# Nanobody contacts on the ribosomal protein mL49

The surface covered by the binder comprised the target's N-terminal stretch and two helical segments, where hydrophobic side chains lay among charged and polar ones. The target was large ribosomal subunit protein mL49 from Piroplasmida, or possibly one domain of it, and the binder was a nanobody.

Target sequence: MPINIHKIPFHIRRTSSDNLAVFLKYKNNKNTVFTVIRKIKGNREILLNELAIICGHRPISMPRSIVIKGNYKNKIKQYLKGIGF

Starting nanobody: QVQLVESGGGSVQAGGSLRLSCAASGKTDLILIKGWFRQAPGKEREGVAALLTNAGRTYYADSVKGRFTVSLDNAKNTVYLQMNSLKPEDTALYYCAAGYLGSYGPLDPEWYNYWGQGTQVTVSA

Modelled complex:
């Protein structure tokens, strides 16, 4: 049975260029990298739990984003596409 | 695509044991959860047990806690359901399922993407 993406309690909107809003940010003179996820609607706590499973450690919820230390851009994009976003 | 094949069903008397197996093949690298569901005649499909493939966390329906154990053999890409102390009310068609949502509704069939064809378990009094 196909999953109904519209019933999932969180949603990730794509950018105007039809891309998942998953970016890398570099800090400490490019010595530290973070993966940033934006355009999140709905119940973030469920998405945070899924991301913790995928990445092996807890992401940080920010007012307009979720941030996780490390480069998980491709892994997170693949996961979101796999769900159907 | 992901293909799931169950085996190990059969008939046993109450108090007996069975072990179900579910071999997964195909593109399994993004599957976060594997679960066992069952459906008795005239009833809706219900979650029995589930396991997170990366973290090993398990979930059980209250009716099977302490009697059933779900486990994973990553090398064989196979999930098992050990069913002990079986009761007639455990009689059902048992399905293996796999999904991308690891922590949301782990016993809710709505969130599972792939399904096996089922294996019958019959428990006589």
């Amino acid at each position: 049975m196909p999953i109904n993406i519209h019933k999932i309690p969180f949603h990730i909107r794509r950018t105007s260029s039809d891309n998942l809003a998953v970016f890398l940010k570099y800090k400490n003179n490019k010595n530290t990298v973070f993966t940033v996820i934006r355009k999140i609607k709905g119940n973030r706590e469920i998405l945070l739990n899924e991301l913790a499973i995928i990445c092996g450690h807890r992401p940080i919820s920010m007012p307009r984003s979720i941030v996780i230390k490390g480069n998980y851009k491709n892994k997170i994009k693949q996961y979101l596409k796999g769900i159907g976003f | 695509q992901v293909q799931l094949v169950e085996s190990g069903g059969g008939s046993v008397q109450a108090g007996g044991s069975l072990r179900l197996s579910c071999a997964a093949s195909g593109k399994t690298d993004l599957i976060l959860i594997k679960g066992w569901f069952r459906q008795a005649p005239g009833k809706e499909r219900e979650g029995v047990a589930a396991l997170l493939t990366n973290a090993g966390r398990t979930y059980y329906a209250d009716s099977v806690k302490g009697r059933f154990t779900v486990s994973l053999d990553n090398a064989k890409n196979t999930v098992y359901l050990q069913m002990n102390s079986l009761k007639p009310e455990d009689t059902a068609l048992y399905y293996c399922a796999a999904g991308y949502l690891g922590s949301y509704g782990p016993l809710d069939p709505e969130w599972y993407n792939y399904w096996g064809q089922g294996t019958q378990v019959t428990v006589s009094a």

All complexes were modelled rather than measured, so every binding outcome drawn from them was a prediction. Each mutant was made from the best design so far and compared with it. Residues were numbered sequentially along each chain, not by an antibody scheme.

## CDR3 and CDR1 across the site

The first replacement was W111F in the binder's CDR3. The tryptophan had no assignable contacts, because the starting design could not be placed reliably on the target. The mutant was predicted to bind far better and became the best design so far. F111 lay against target residues I3, K7 and I8, suggesting that this patch accommodated a phenyl ring more readily than the bulkier indole.

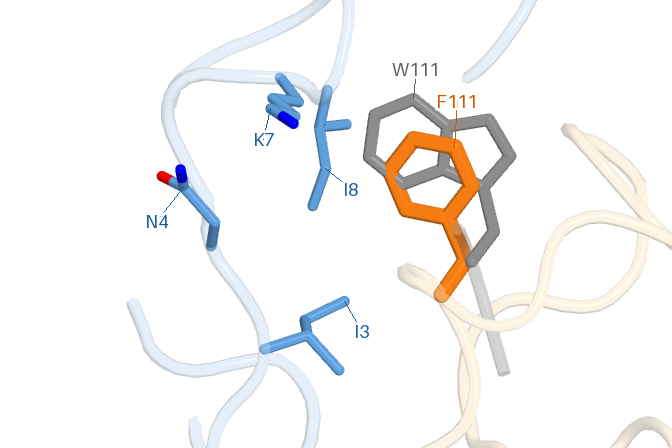
W111F beside target residues I3, N4, K7 and I8, with the old side chain in gray, the new one in orange and the target's residues in blue. These views use one predicted model apiece and draw its polar contacts as dashes; the text goes by what most predictions agree on, which may be fewer bonds.

In CDR1, L30P replaced a leucine that rested on the target's helical K75 and Q78. The result was a large predicted loss, and the mutant had no dependable pose. Proline probably reached those side chains poorly or distorted the loop.

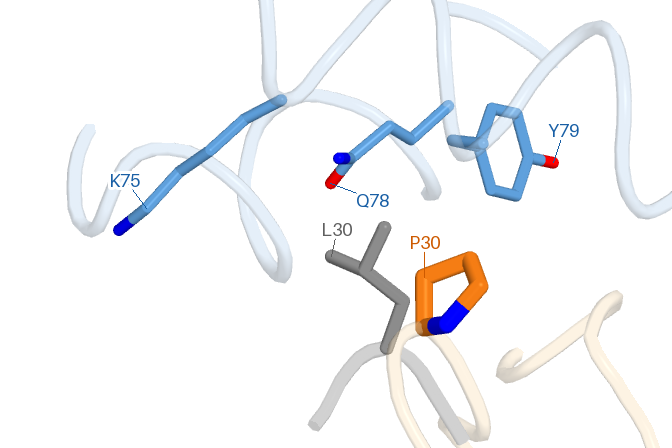
L30P with target residues K75, Q78 and Y79.

G102L added a side chain to a CDR3 glycine whose backbone hydrogen-bonded to target E50. It was predicted to diminish binding greatly. No convincing complex formed, perhaps because leucine crowded a point where the loop closely approached the helix.

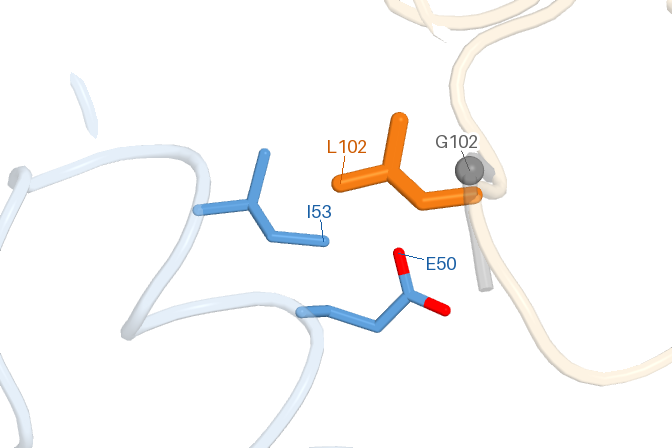
G102L near target residues E50 and I53.

F111Q put a polar amide in place of the ring lying on target I3, K7 and I8. This mutant was expected to be a much weaker binder, and its position was uncertain. Glutamine was presumably a poor partner for the two isoleucines.

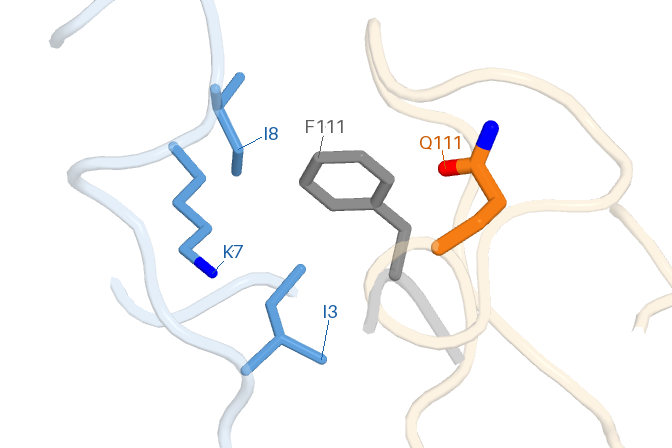
F111Q laid onto the earlier design's pose, with target residues I3, K7 and I8.

Y100S shortened a CDR3 residue that packed against target G82. The replacement was predicted to be highly damaging. The binder shifted, serine only grazed target E50, Y79 and I83, and binder L101 lost contact with target F10. Glycine leaves a helix surface open, and a broad ring lying there may have fixed the binder's orientation.

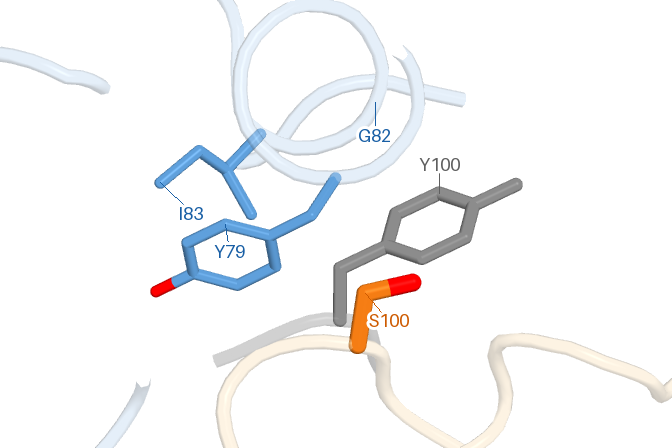
Y100S with target residues Y79, G82 and I83.

## CDR3 along the target's N-terminal stretch

Binder Y104 touched target P9 and I46, and Y104R exchanged it for a flexible, charged residue. The mutant was predicted to bind far worse and could not be positioned with confidence. Aromatic rings stack well on proline, and arginine probably matched this nonpolar patch poorly.

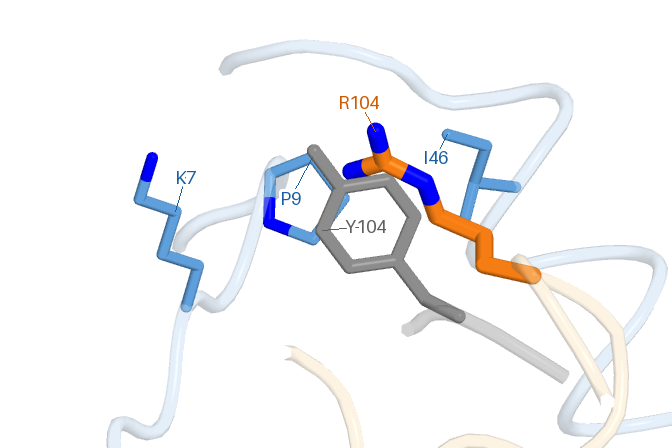
Y104R near target residues K7, P9 and I46.

L101H altered the leucine that bridged target I8, F10 and E50. A large predicted loss followed, with no settled binding mode. Burying a polar imidazole beside isoleucine and phenylalanine was likely unfavorable.

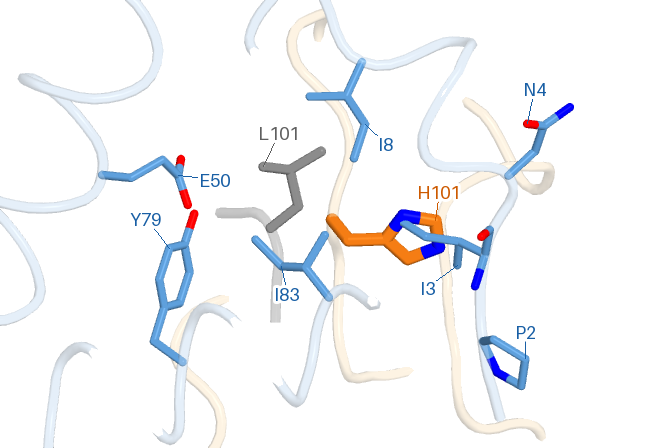
L101H laid onto the earlier design's pose, among target residues including I3, I8, E50 and Y79.

Y104L offered target P9 and I46 an aliphatic side chain instead of tyrosine. It was predicted to diminish binding sharply, and the model gave no trustworthy arrangement. Hydrophobicity alone therefore seemed insufficient here.

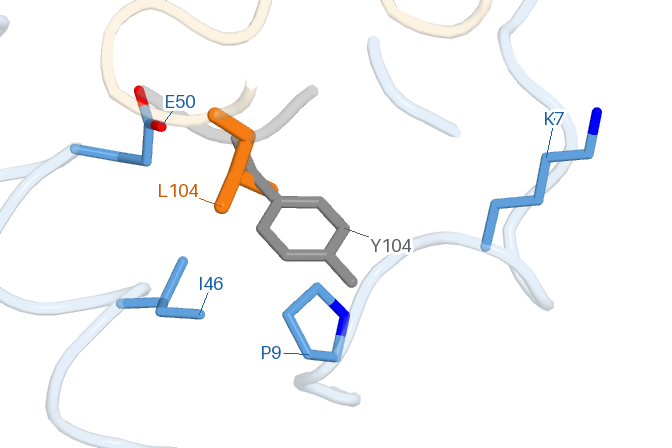
Y104L with target residues K7, P9, I46 and E50.

F111G removed the side chain that covered target I3, K7 and I8. The mutant was expected to be a far weaker binder and lacked a well-defined pose. Lost packing, possibly compounded by a looser loop, was the likely cause.

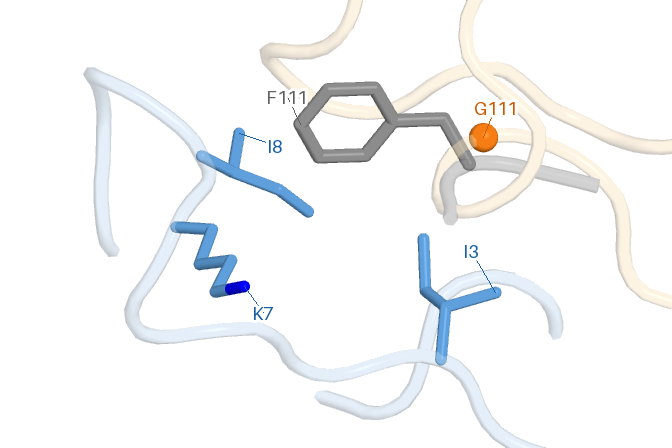
F111G superimposed on the earlier design's pose, beside target residues I3, K7 and I8.

Y104F deleted only the hydroxyl from the ring on target P9 and I46. The replacement was predicted to be severely damaging. Phenylalanine kept both contacts, but binder L101 traded target E50 for I83, and binder F111 lost target I8. With the arginine and leucine results, this implied a need for tyrosine itself, although no hydrogen bond was seen that explained the hydroxyl's role.

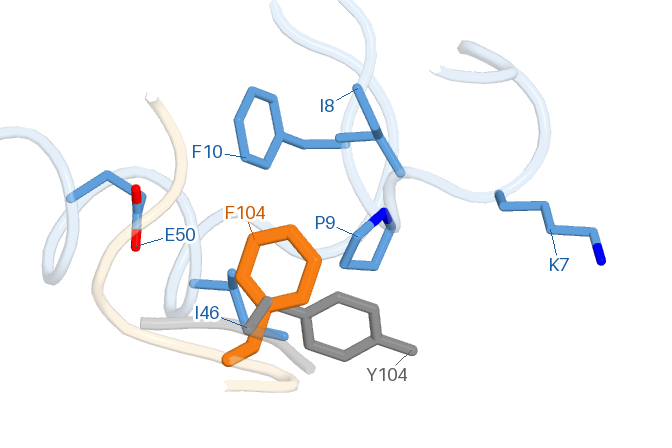
Y104F among target residues including P9, F10, I46 and E50.

## The C-terminal helix and the margins of the site

N113E introduced an acid at a CDR3 asparagine that hydrogen-bonded to the backbone of target M1 and G82. The mutant was predicted to bind much worse, and its placement was unreliable. Glutamate is longer and, when charged, cannot donate a hydrogen bond, so it probably could not reproduce those links.

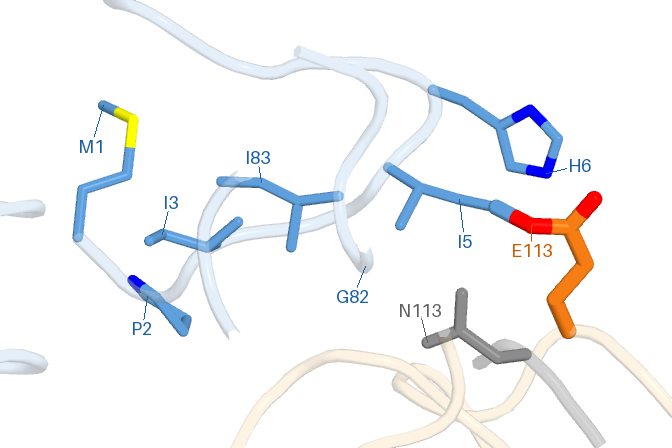
N113E near target residues including M1, P2, G82 and I83.

L30I changed the branching of the CDR1 side chain on target K75 and Q78. It was predicted to be tolerated, with about the same binding, and was not carried forward. Isoleucine retained only target Q78, while binder Y100 gained target I83. Unlike proline, it apparently supplied a similar nonpolar surface without constraining the backbone unduly.

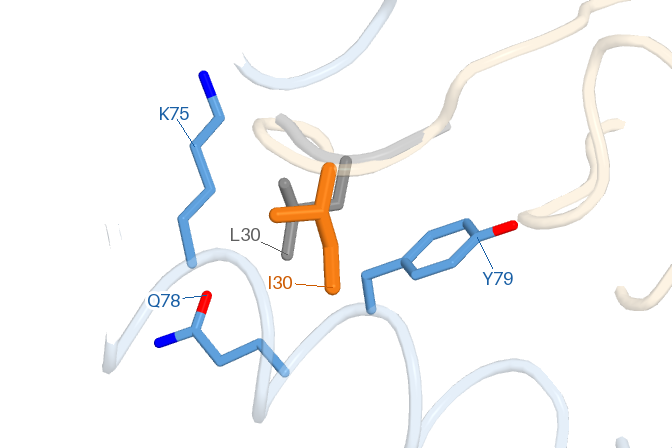
L30I beside target residues K75, Q78 and Y79.

N113L substituted a nonpolar group of similar size for the amide bonded to the target backbone at M1 and G82. This brought a large predicted loss, and no credible pose emerged. Both replacements at this position pointed to a need for asparagine's hydrogen bonding.

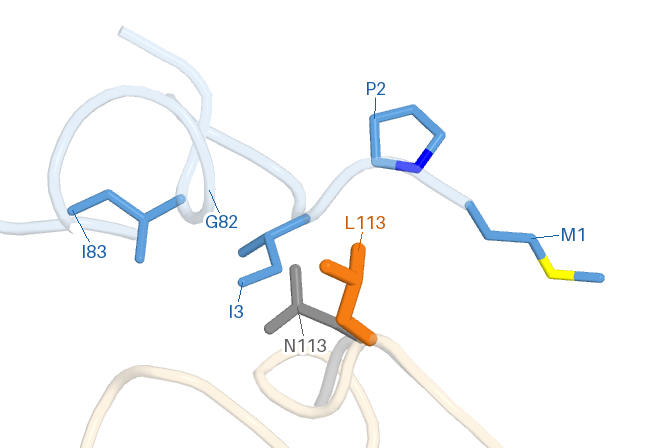
N113L with target residues M1, P2, I3, G82 and I83.

G105R placed arginine at a CDR3 position with no persistent target contact. It was predicted to boost binding, and the mutant, which also carried W111F, became the best design so far. Arginine made no lasting contact either, although binder L30 now reached target Y79. The contacts did not clearly explain the gain, which may have come from altered loop conformation.

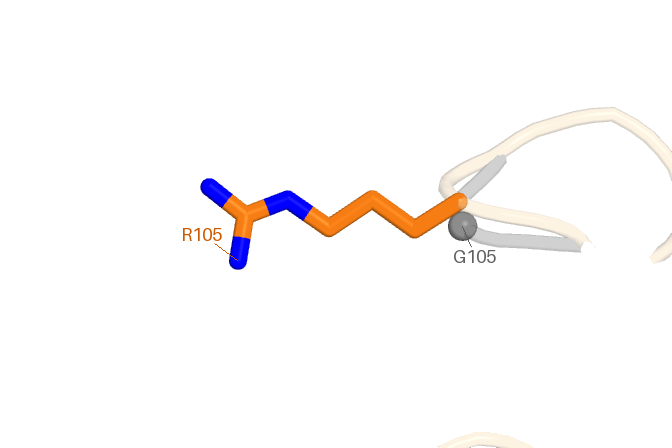
G105R, with no target residue close enough to be drawn.

E110S replaced a CDR3 glutamate that packed against target K7 and formed a salt bridge with it. Predicted binding was essentially unchanged, and glutamate was retained. Serine merely brushed target I3, so the salt bridge apparently contributed little, as is common for ion pairs exposed to water.

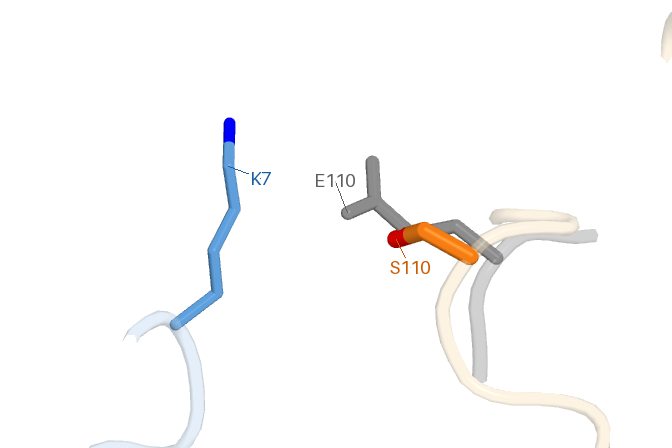
E110S with target residue K7.

## The central helix and neighboring patches

In CDR1, L32N made a polar residue of the leucine that contacted target I53, I54 and Y79. The mutant was expected to be a weaker binder. Asparagine kept only I53, probably because an amide suited this hydrophobic surface between the helices less well.

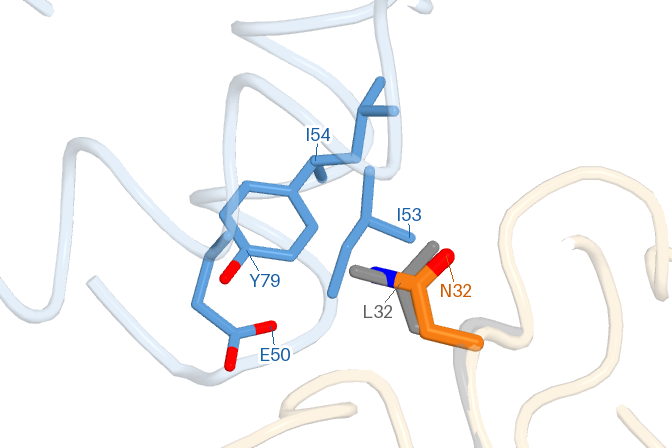
L32N beside target residues E50, I53, I54 and Y79.

F111P exchanged the phenylalanine, which by then touched target K7 and I8, for proline. The mutant was predicted to bind far worse, and proline held no consistent contact. Binder L30 lost target Y79 and gained G82, while binder Y100 gave up packing on target Y79 and G82 for contact with I3 and a backbone hydrogen bond to Y79. These rearrangements evidently did not compensate for the missing phenyl ring.

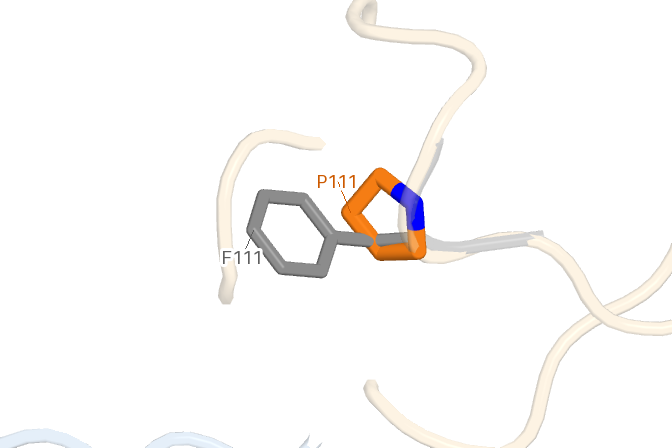
F111P with the old binder laid onto the new pose and no target residue near enough to be drawn.

S103T added a methyl group to a CDR3 serine that hydrogen-bonded to target E50 through both backbone and side chain. The replacement was predicted to be advantageous and was kept. Threonine preserved both bonds and also packed against target N49 and E50, which suggested that the methyl enlarged the contact without sacrificing its polar interactions.

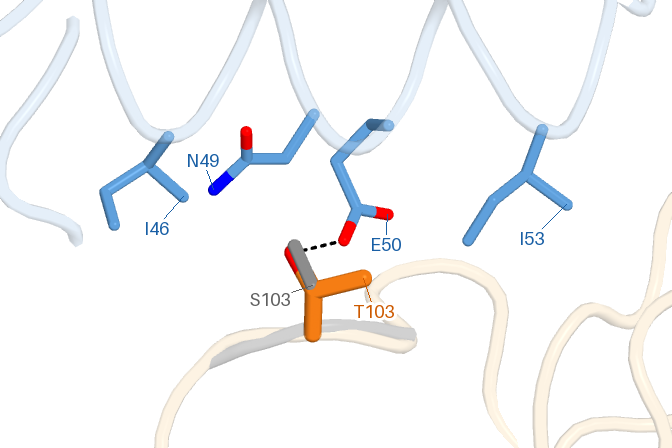
S103T with target residues I46, N49, E50 and I53.

## The interface as a whole

The best design overall combined S103T, G105R and W111F. It had a confidently modelled interface and was predicted to bind far better than the starting nanobody.

Final nanobody: QVQLVESGGGSVQAGGSLRLSCAASGKTDLILIKGWFRQAPGKEREGVAALLTNAGRTYYADSVKGRFTVSLDNAKNTVYLQMNSLKPEDTALYYCAAGYLGTYRPLDPEFYNYWGQGTQVTVSA

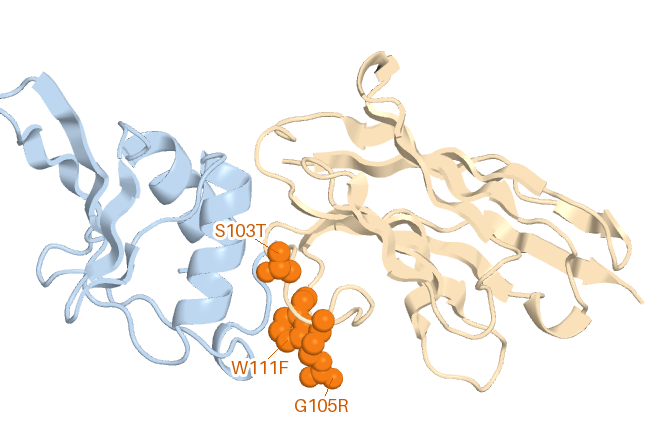
The whole final complex, with the target in pale blue, the binder in pale orange and the side chains that differ from the start as orange spheres.

The predictions favored an interface carried mainly by CDR3, with closely fitted side chains on the target's nonpolar patches. These were phenylalanine at binder position 111 against target I3, K7 and I8, leucine at 101 against I8, F10 and E50, tyrosine at 104 against P9 and I46, and tyrosine at 100 against Y79, G82 and I83. Among polar contacts, they favored glycine at binder position 102 and threonine at 103 for bonding to target E50, and asparagine at 113 for bonding to the target backbone.

In CDR1, aliphatic residues were preferred against the helices, namely leucine or isoleucine at 30 and leucine at 32. Binder N54 in CDR2 touched target I53 but was never varied. Arginine was favored at binder position 105 without a direct partner, whereas the salt bridge from 110 appeared dispensable.

The predictions argued against proline at binder positions 30 or 111, polar residues at 32, 101 or 111, a bulky residue at 102 and a small one at 100 or 111. They also disfavored losing the amide at 113, and even the close aromatic alternatives of tryptophan at 111 and phenylalanine at 104.